# Nanobody substitutions against a streptococcal YokE-like PH domain

The binder covers a surface of β-strands and adjoining loops on a YokE-like PH domain-containing protein from Streptococcus, where hydrophobic side chains lie among charged and polar ones. All structures and binding outcomes described here come from computation, not experiment.

Target sequence: MFLKYEEVIEFLKEKEIYSEDSKVIWATKRIGRSSTNAYFLLIFSSDRLIVIGVSAMGKPEEVLDVIEVADMERCEFKKKLLMGYQLTIETKESKSTTLHVNKAMVGTKWHKENFESIQGNNFDYVTFT

Starting nanobody (VHH) sequence: QVQLVESGGGLVQAGGSLRLSCAASGSISKYYSMGWYRQAPGKQRELVAAIYRGGSINYADSVKGRFTLSRDNAKNTVYLQMNSLKPEDTAVYYCNVLQFFEYWGQGTQVTVSS

The two are predicted to dock like this:
Amino acid sequence: MFLKYEEVIEFLKEKEIYSEDSKVIWATKRIGRSSTNAYFLLIFSSDRLIVIGVSAMGKPEEVLDVIEVADMERCEFKKKLLMGYQLTIETKESKSTTLHVNKAMVGTKWHKENFESIQGNNFDYVTFT
Amino acid sequence: QVQLVESGGGLVQAGGSLRLSCAASGSISKYYSMGWYRQAPGKQRELVAAIYRGGSINYADSVKGRFTLSRDNAKNTVYLQMNSLKPEDTAVYYCNVLQFFEYWGQGTQVTVSS
């Protein structure tokens, strides 16, 4: 999946949700019993987590959710095999999702850099275990 | 946010048919599965039928051959055609949509009399 960081920034500015403290990463979710994966862009900032849906061409397409940090109960990366992590997000309204994040993403050097920034405790609501 | 509107439930005699509809609204252009679950009194909620992105469909064994799930992608709507209904199909039927989070409808009652 090849996507330039400035394309993501332009999308966020067009939607009037850009923040300079934002860190963007890719995340995936296995759907159903098929081998189909859903792809999301997750935008971490100091006060919220923004979820972006992508087109078949891997471009930002739609804001799917804006999760305020005040409404978040859990945002936890758990290390799995190799460069893989399981990301669990839970809200105070009992909504939950589990995603997979691979630290290494082909064609998106910014993804690894941003992931390492998140891993380095840039956001108090994010935990690594 | 996803809002779900269910319709088509009701009372029907055994052997009859009903068609349930679930229309999803809001920002769901990227939803990954849609379908139906049901819950009879005193029982756990169970899958009836779901269609996944990519087109695969999963049916509960108890409804295979009698129920047909279909989807109108342009309208973000799924339909459950229920034929050859039996008293044991009596339940509240819930629409379910999976996008980033999982969403549920309020449910529609289906009652099959003998």
């Amino acid at each position: 999946m090849f996507l330039k960081y400035e394309e993501v920034i332009e999308f966020l500015k067009e939607k009037e949700i850009y923040s300079e403290d934002s860190k963007v990463i890719w995340a995936t979710k296995r759907i159903g019993r098929s081998s189909t994966n859903a792809y999301f862009l997750l935008i971490f900032s100091s006060d919220r987590l923004i979820v972006i849906g992508v087109s078949a061409m891997g471009k930002p397409e739609e804001v799917l959710d804006v999760i305020e940090v005040a409404d978040m109960e859990r945002c936890e990366f758990k290390k799995k095999l190799l460069m893989g992590y399981q990301l669990t997000i839970e809200t105070k309204e009992s909504k939950s999702t589990t995603l997979h994040v691979n630290k290494a993403m082909v064609g998106t050097k910014w993804h690894k850099e941003n992931f390492e920034s998140i891993q380095g405790n840039n956001f108090d609501y994010v935990t690594f275990t | 946010q996803v809002q779900l509107v269910e319709s088509g439930g009701g009372l029907v005699q055994a052997g009859g048919s009903l068609r349930l509809s679930c229309a999803a609204s809001g920002s769901i252009s990227k939803y990954y599965s849609m379908g139906w679950y049901r819950q009879a009194p005193g029982k756990q909620r169970e899958l009836v039928a779901a269609i996944y992105r990519g087109g695969s469909i999963n049916y509960a064994d108890s409804v295979k051959g009698r129920f047909t799930l279909s989807r109108d992608n342009a309208k973000n709507t799924v339909y459950l055609q229920m034929n050859s209904l039996k008293p044991e199909d009596t339940a509240v039927y819930y629409c379910n949509v999976l996008q980033f989070f999982e969403y549920w409808g309020q449910g529609t009652q289906v009652t099959v009399s003998s």

Numbering is sequential along each chain and follows no antibody scheme. Each mutant is made from, and compared with, the current lead, initially the starting nanobody.

1. The first mutant carries S33L in CDR1 and L98E, Q99K and F100I in CDR3. Originally, Ser33 grazes target Ile31, Leu98 meets target Lys29, Gln99 meets target Leu64, and Phe100 covers a largely hydrophobic target patch of Phe40, Leu42, Val51, Ile89, Thr97 and Leu99. The modelled interface improves, making this the current lead. Leu33 rests against target Ile31, Glu98 hydrogen-bonds to the target's Gly32 backbone, and Lys99 bonds to its Leu64 backbone and pairs with its Asp65. Ile100 covers less of the patch. The added polar contacts may help, but no substitution is isolated.

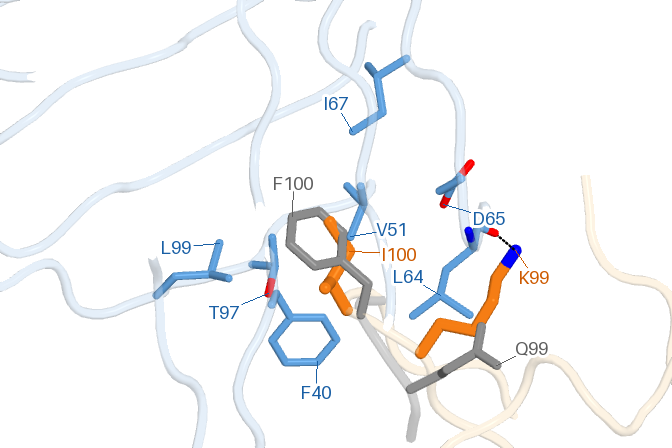
F100I and Q99K are shown near target Phe40, Val51, Leu64 and Asp65, with old side chains gray, new ones orange and target residues blue. In every panel, a dashed line is a polar contact in that particular model; the text goes by what most predictions agree on, which may be fewer bonds.

2. Y32F, Y52R and R53W replace tyrosines that hydrogen-bond to the target backbone, at Tyr39 and Ser34 respectively, and a CDR2 arginine paired with target Glu61 and Glu62. The modelled interface deteriorates. Phe32 keeps most of its packing, but Arg52 only skims the target and Trp53 finds no stable partner. Losing these polar links probably accounts for the decline.

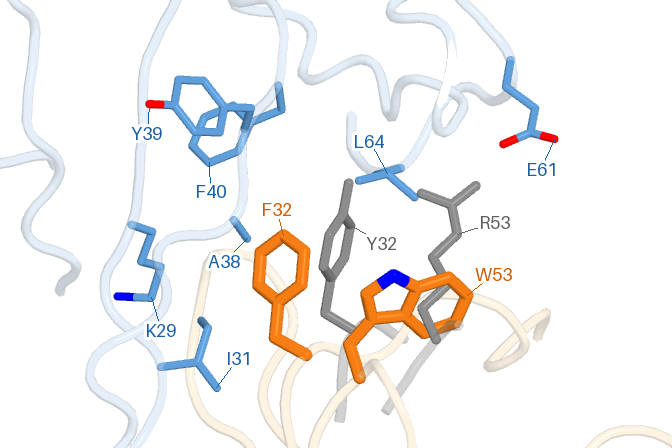
Y32F and R53W appear with target Ile31, Tyr39, Phe40 and Glu61.

3. R53W and E102Y alter the same arginine and a CDR3 glutamate whose backbone bonds to target Lys95. The result is a poorer modelled interface. Both rings make only glancing contact, and binder Lys99 loses its salt bridge. Tryptophan seems a poor replacement for a positive charge beside the target's glutamates, though E102Y may share the cost.

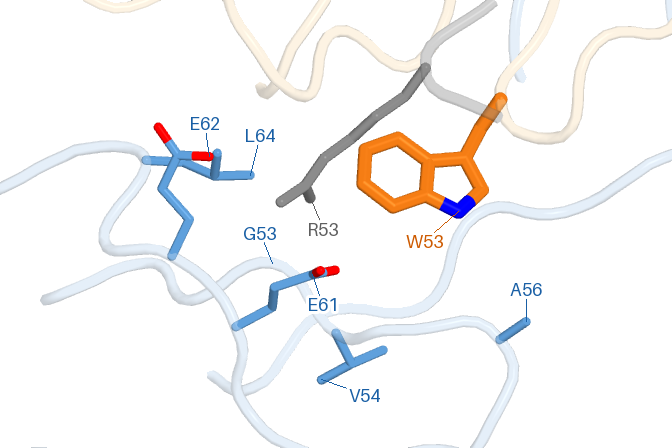
R53W is shown beside target Val54, Glu61 and Glu62.

4. Y32I and K99N change the tyrosine lying against target Ile31, Ala38, Phe40 and Leu64, and the lysine paired with target Asp65. The modelled interface improves, and both substitutions enter the current lead. Ile32 still contacts target Ile31, Phe40 and Leu64, Asn99 keeps the bond to the target's Leu64 backbone, and binder framework residue Leu47 reaches target Arg33. A hydrogen bond and a salt bridge disappear, so the contacts do not readily explain the gain; smaller side chains may fit better.

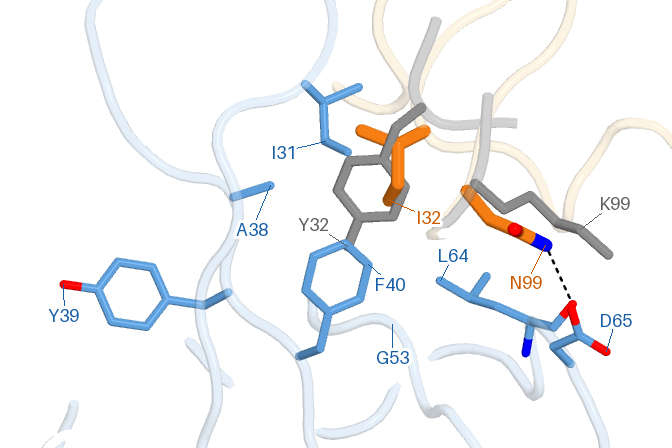
Y32I and K99N appear among target Ile31, Phe40, Leu64 and Asp65.

5. I32Y and I100F restore the original aromatics in place of two isoleucines that touch target Phe40. Here the modelled interface deteriorates. Both rings reach more target residues, but binder Asn99 and Tyr52 lose bonds to the target backbone at Leu64 and Arg33. The extra bulk may displace polar groups that need precise geometry.

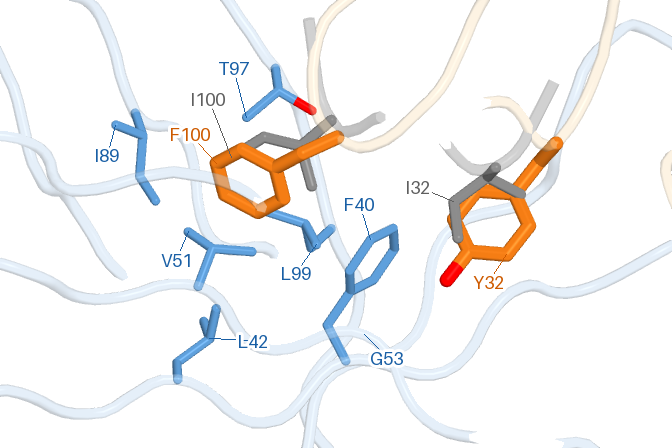
I100F and I32Y are shown with target Phe40, Leu42, Val51 and Ile89.

6. L33R, F101L and Y103F affect the leucine on target Ile31, the phenylalanine spanning target Ile67, Thr91 and Lys95 through Thr97, and the tyrosine on target Lys95. The modelled interface deteriorates sharply. Leu101 retains only target Ile67, while the binder's Arg33 and Phe103 make no lasting contact. Packing lost from both CDR1 and CDR3 is the likely cause.

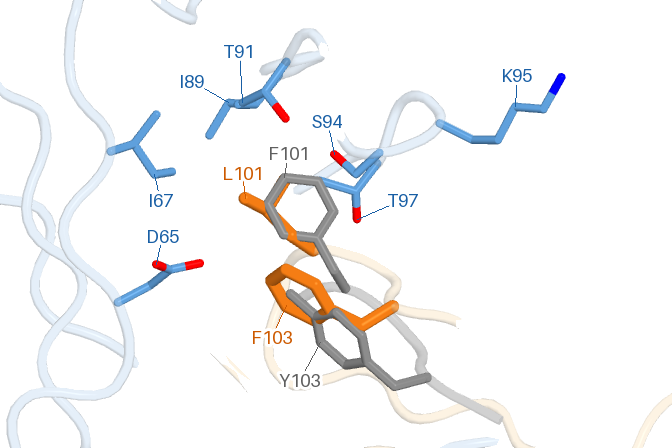
F101L and Y103F appear near target Ile67, Thr91, Lys95 and Thr97.

7. S29R, N58D and E102Q change one residue in each CDR. Beforehand, Ser29 hydrogen-bonds to target Glu62, Asn58 brushes target Arg33, and the Glu102 backbone bonds to target Lys95. An improvement in the modelled interface makes this mutant the current lead. Asp58 forms a salt bridge with target Arg33, whereas Arg29 and Gln102 make little or no contact. Binder Glu98, Asn99 and Tyr103 gain polar links to target Lys29, Asp65 and Lys95, respectively. Better charge pairing plausibly contributes, although the three substitutions are not separated.

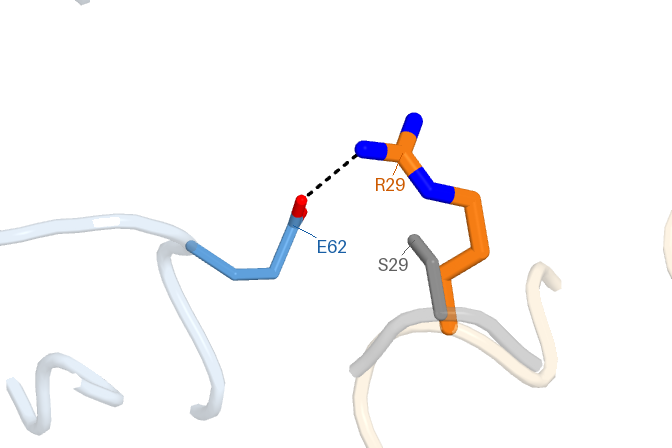
S29R is shown next to target Glu62.

8. R29W, R53H, D58W and F101D replace a loosely engaged arginine, the salt-bridge partners of target Glu61 and Arg33, and the ring on target Ile67. A large deterioration of the modelled interface follows. The binder shifts, His53 hydrogen-bonds to target Glu61, Trp58 meets target Ser34, and Asp101 touches only target Lys95. Breaking salt bridges while placing a carboxylate at a partly hydrophobic site probably compounds the loss.

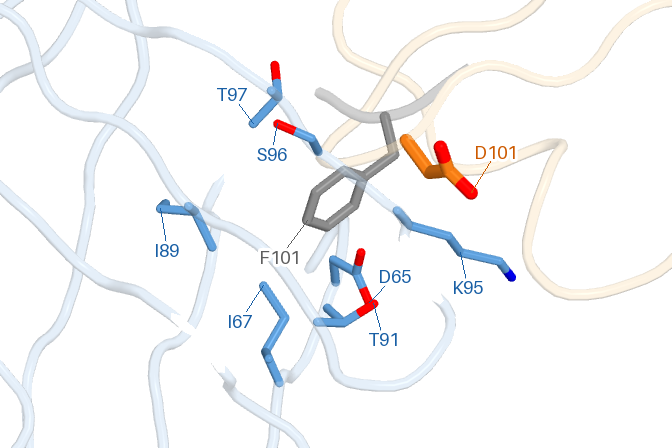
F101D appears with target Asp65, Ile67, Lys95 and Thr97.

9. I32Y, E98G and I100F exchange both isoleucines on target Phe40 and the glutamate paired with target Lys29. The modelled interface deteriorates. Gly98 has no side chain to maintain the salt bridge, and although the rings spread further, binder Asn99 loses its hydrogen bonds. Broader packing apparently fails to repay these polar losses.

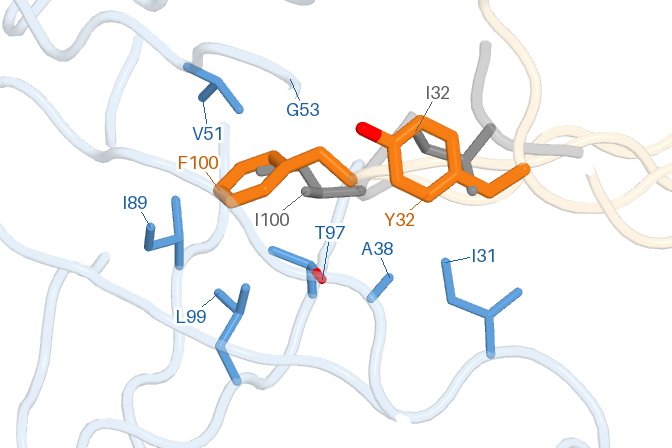
I100F and I32Y are drawn with target Ile31, Ala38, Val51 and Ile89.

10. I32Y and I100F now accompany D58N, which neutralizes the partner of target Arg33. Relative to the current lead, the modelled interface deteriorates. Tyr32 bonds to the target's Tyr39 backbone, but Asn58 hardly reaches the arginine and binder Asn99 again loses its hydrogen bonds. Both lost charge and added bulk may matter.

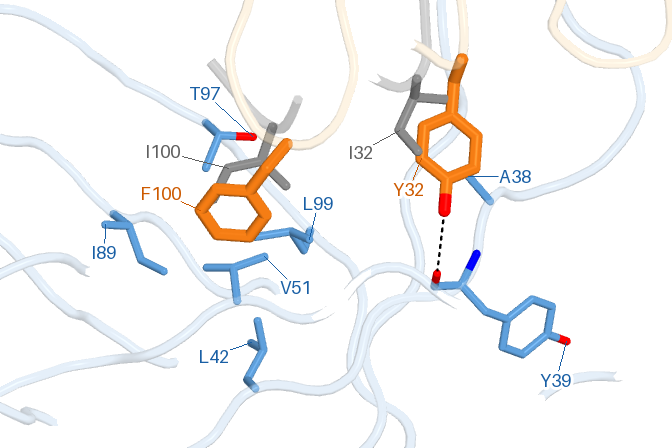
I100F and I32Y appear beside target Ala38, Tyr39, Leu42 and Val51.

11. N99R and I100F change adjacent CDR3 residues: the asparagine bonded to target Leu64 and Asp65, and the isoleucine on the hydrophobic patch. The modelled interface becomes much worse. Phe100 contacts more of the patch, but Arg99 makes only marginal contacts and binder Ile32 leaves target Leu64. The long arginine seems unable to reproduce asparagine's close hydrogen bonding.

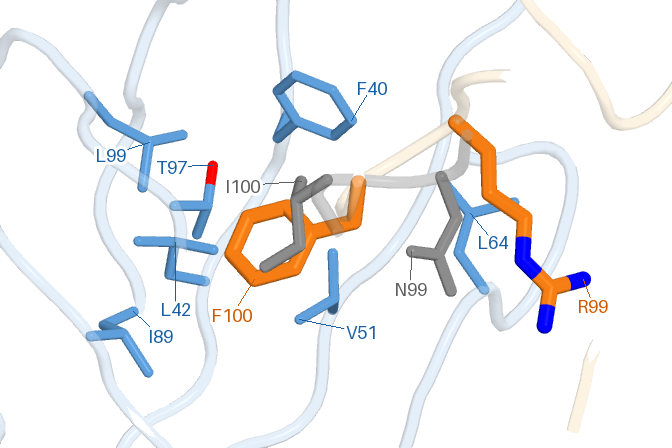
I100F and N99R are shown with target Phe40, Val51, Leu64 and Thr97.

12. Y52V, E98D, F101L and Y103W alter the tyrosine bonded to the target loop at Ile31, Arg33 and Ser34, and the CDR3 residues contacting target Lys29, Ile67 and Lys95. The modelled interface deteriorates markedly. Asp98 keeps the salt bridge and Leu101 much of the packing, but the hydrogen bonds of both tyrosines vanish, as does the salt bridge of binder Asp58. These polar losses offer the likeliest explanation.

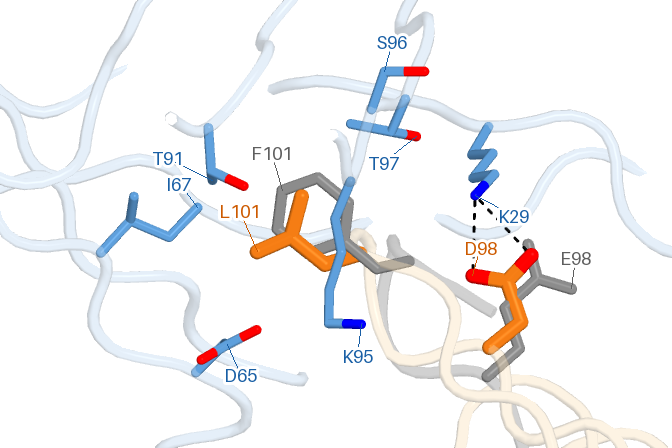
F101L and E98D appear with target Lys29, Ile67, Thr91 and Lys95.

13. R29S, I32Y, D58N and I100F restore starting residues at positions that graze target Glu62, pair with its Arg33 or flank its Phe40. With these reversions the modelled interface deteriorates. Ser29 regains its bond to target Glu62, but this apparently cannot offset losing the salt bridge at binder position 58 and the hydrogen bonds of Asn99.

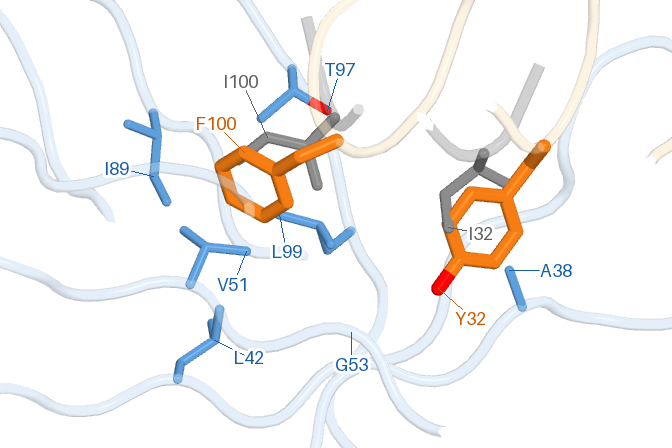
I100F and I32Y are shown near target Ala38, Leu42, Ile89 and Leu99.

14. Y59K, I100Q and F101W replace a CDR2 tyrosine brushing target Arg33 and the CDR3 pair lying on target Phe40, Val51 and Ile67. The modelled interface worsens. Lys59 stays peripheral, while Gln100 and Trp101 both hydrogen-bond to target Asp65 and binder Asn99 loses its bonds. The new residues may compete with the asparagine, and polar glutamine probably suits the patch less well.

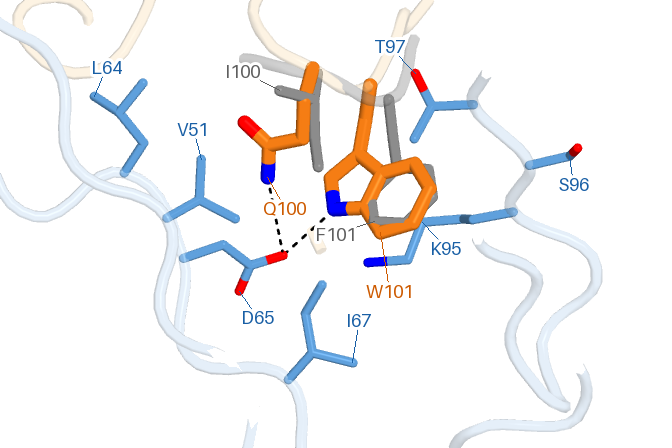
F101W and I100Q appear among target Val51, Asp65, Ile67 and Thr97.

15. I32Y, E98G, N99R and I100F change both isoleucines on target Phe40 and the partners of target Lys29 and Asp65. The deterioration in the modelled interface is large. Arg99 bonds to the target's Leu64 backbone and pairs with its Glu62, but leaves its Asp65, and Gly98 is disengaged. Only N99R distinguishes this from the milder mutant 9, suggesting that arginine is costly here even when it finds partners.

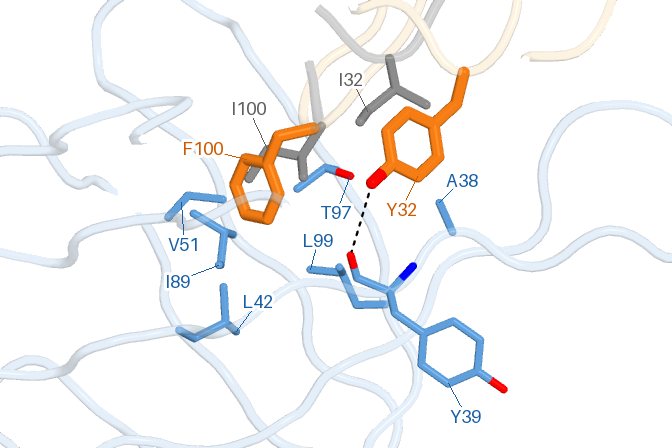
I100F and I32Y are drawn beside target Ala38, Tyr39, Val51 and Thr97.

16. R53Q, N99V and I100P replace the partners of target Glu61 and Asp65, and the isoleucine whose backbone bonds to target Lys29 and Thr97. The modelled interface deteriorates severely. The binder repositions, its Ile32 and Leu33 leave target Ile31, and Gln53 and Val99 make only packing contacts. Pro100, lacking an amide hydrogen, loses the bond to target Lys29. Together these changes probably loosen the anchoring of CDR2 and CDR3.

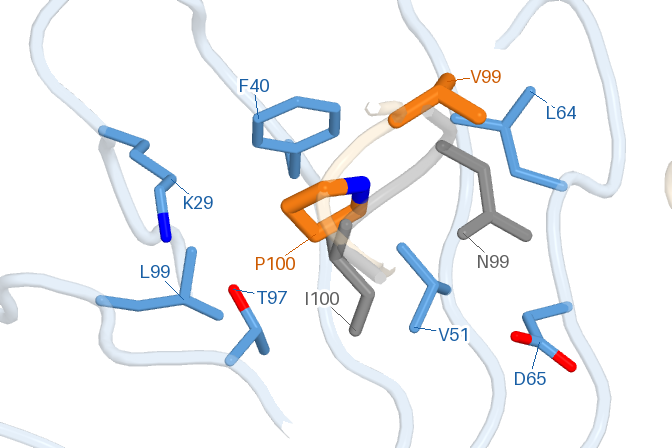
I100P and N99V appear with target Lys29, Leu64, Asp65 and Thr97.

17. R29K, L33R, D58G and Y103R alter a peripheral arginine and the residues contacting target Ile31, Arg33 and Lys95. This time the modelled interface deteriorates. The binder's Arg33 lies against target Ile31 and Gly32, but Gly58 loses the salt bridge and Arg103 sits near the like-charged target Lys95. Added positive charge probably suits these basic parts of the target poorly.

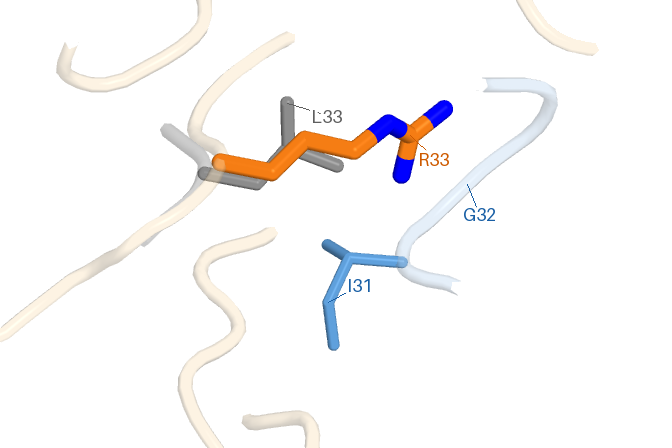
L33R is shown beside target Ile31 and Gly32.

18. D58N, N99R and I100F replace the partners of target Arg33, Asp65 and the hydrophobic patch. The modelled interface deteriorates greatly. Asn58 disengages, Arg99 lies on target Leu64 without hydrogen bonding, and binder Ile32 loses target Phe40 and Leu64. Mutant 11 suggests that N99R and I100F together suffice for a loss of this size.

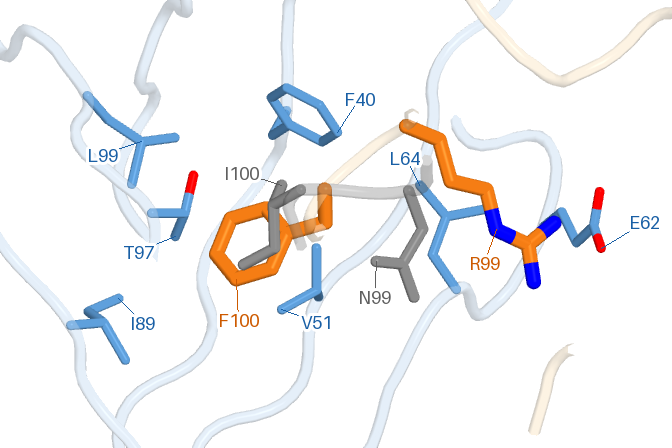
I100F and N99R appear near target Phe40, Val51, Glu62 and Leu64.

Mutant 7 is the best design overall, carrying S29R, Y32I, S33L, N58D, L98E, Q99N, F100I and E102Q. Its modelled interface is far better than the starting one and is predicted with confidence.

Final sequence: QVQLVESGGGLVQAGGSLRLSCAASGSIRKYILMGWYRQAPGKQRELVAAIYRGGSIDYADSVKGRFTLSRDNAKNTVYLQMNSLKPEDTAVYYCNVENIFQYWGQGTQVTVSS

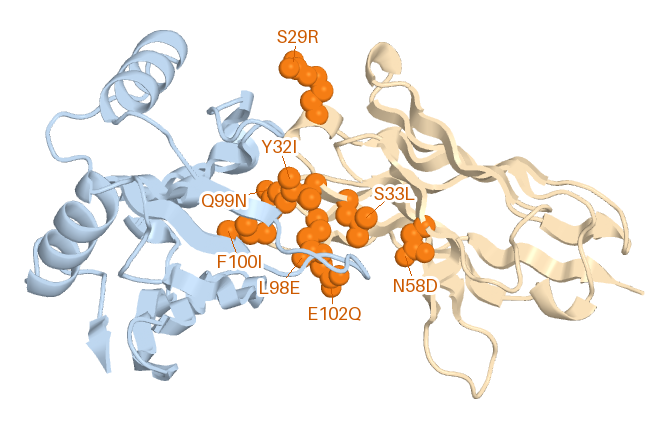
The final complex is shown with the target pale blue, the binder pale orange and side chains that differ from the start as orange spheres.

The predictions favor compact hydrophobic packing surrounded by matched polar contacts, although substitutions come in groups and individual preferences remain inferences. At the center, they favor isoleucine at binder positions 32 and 100 around target Phe40, leucine at 33 on target Ile31, and phenylalanine at 101 on target Ile67. Position 99 appears best served by a short hydrogen-bonding side chain, asparagine, which links the target's Leu64 backbone and Asp65. Around this center, binder Tyr52 bonds to the target's loop backbone and Tyr103 to its Lys95, while binder Arg53, Asp58 and Glu98 complement target Glu61, Arg33 and Lys29, respectively.

The predictions disfavor arginine at binder position 99, along with combinations that remove those outer polar contacts, shrink Phe101, put proline or glutamine at 100, or restore aromatics at 32 and 100. On this surface, a larger side chain that touches more of the target is not predicted to help when neighboring hydrogen bonds are lost.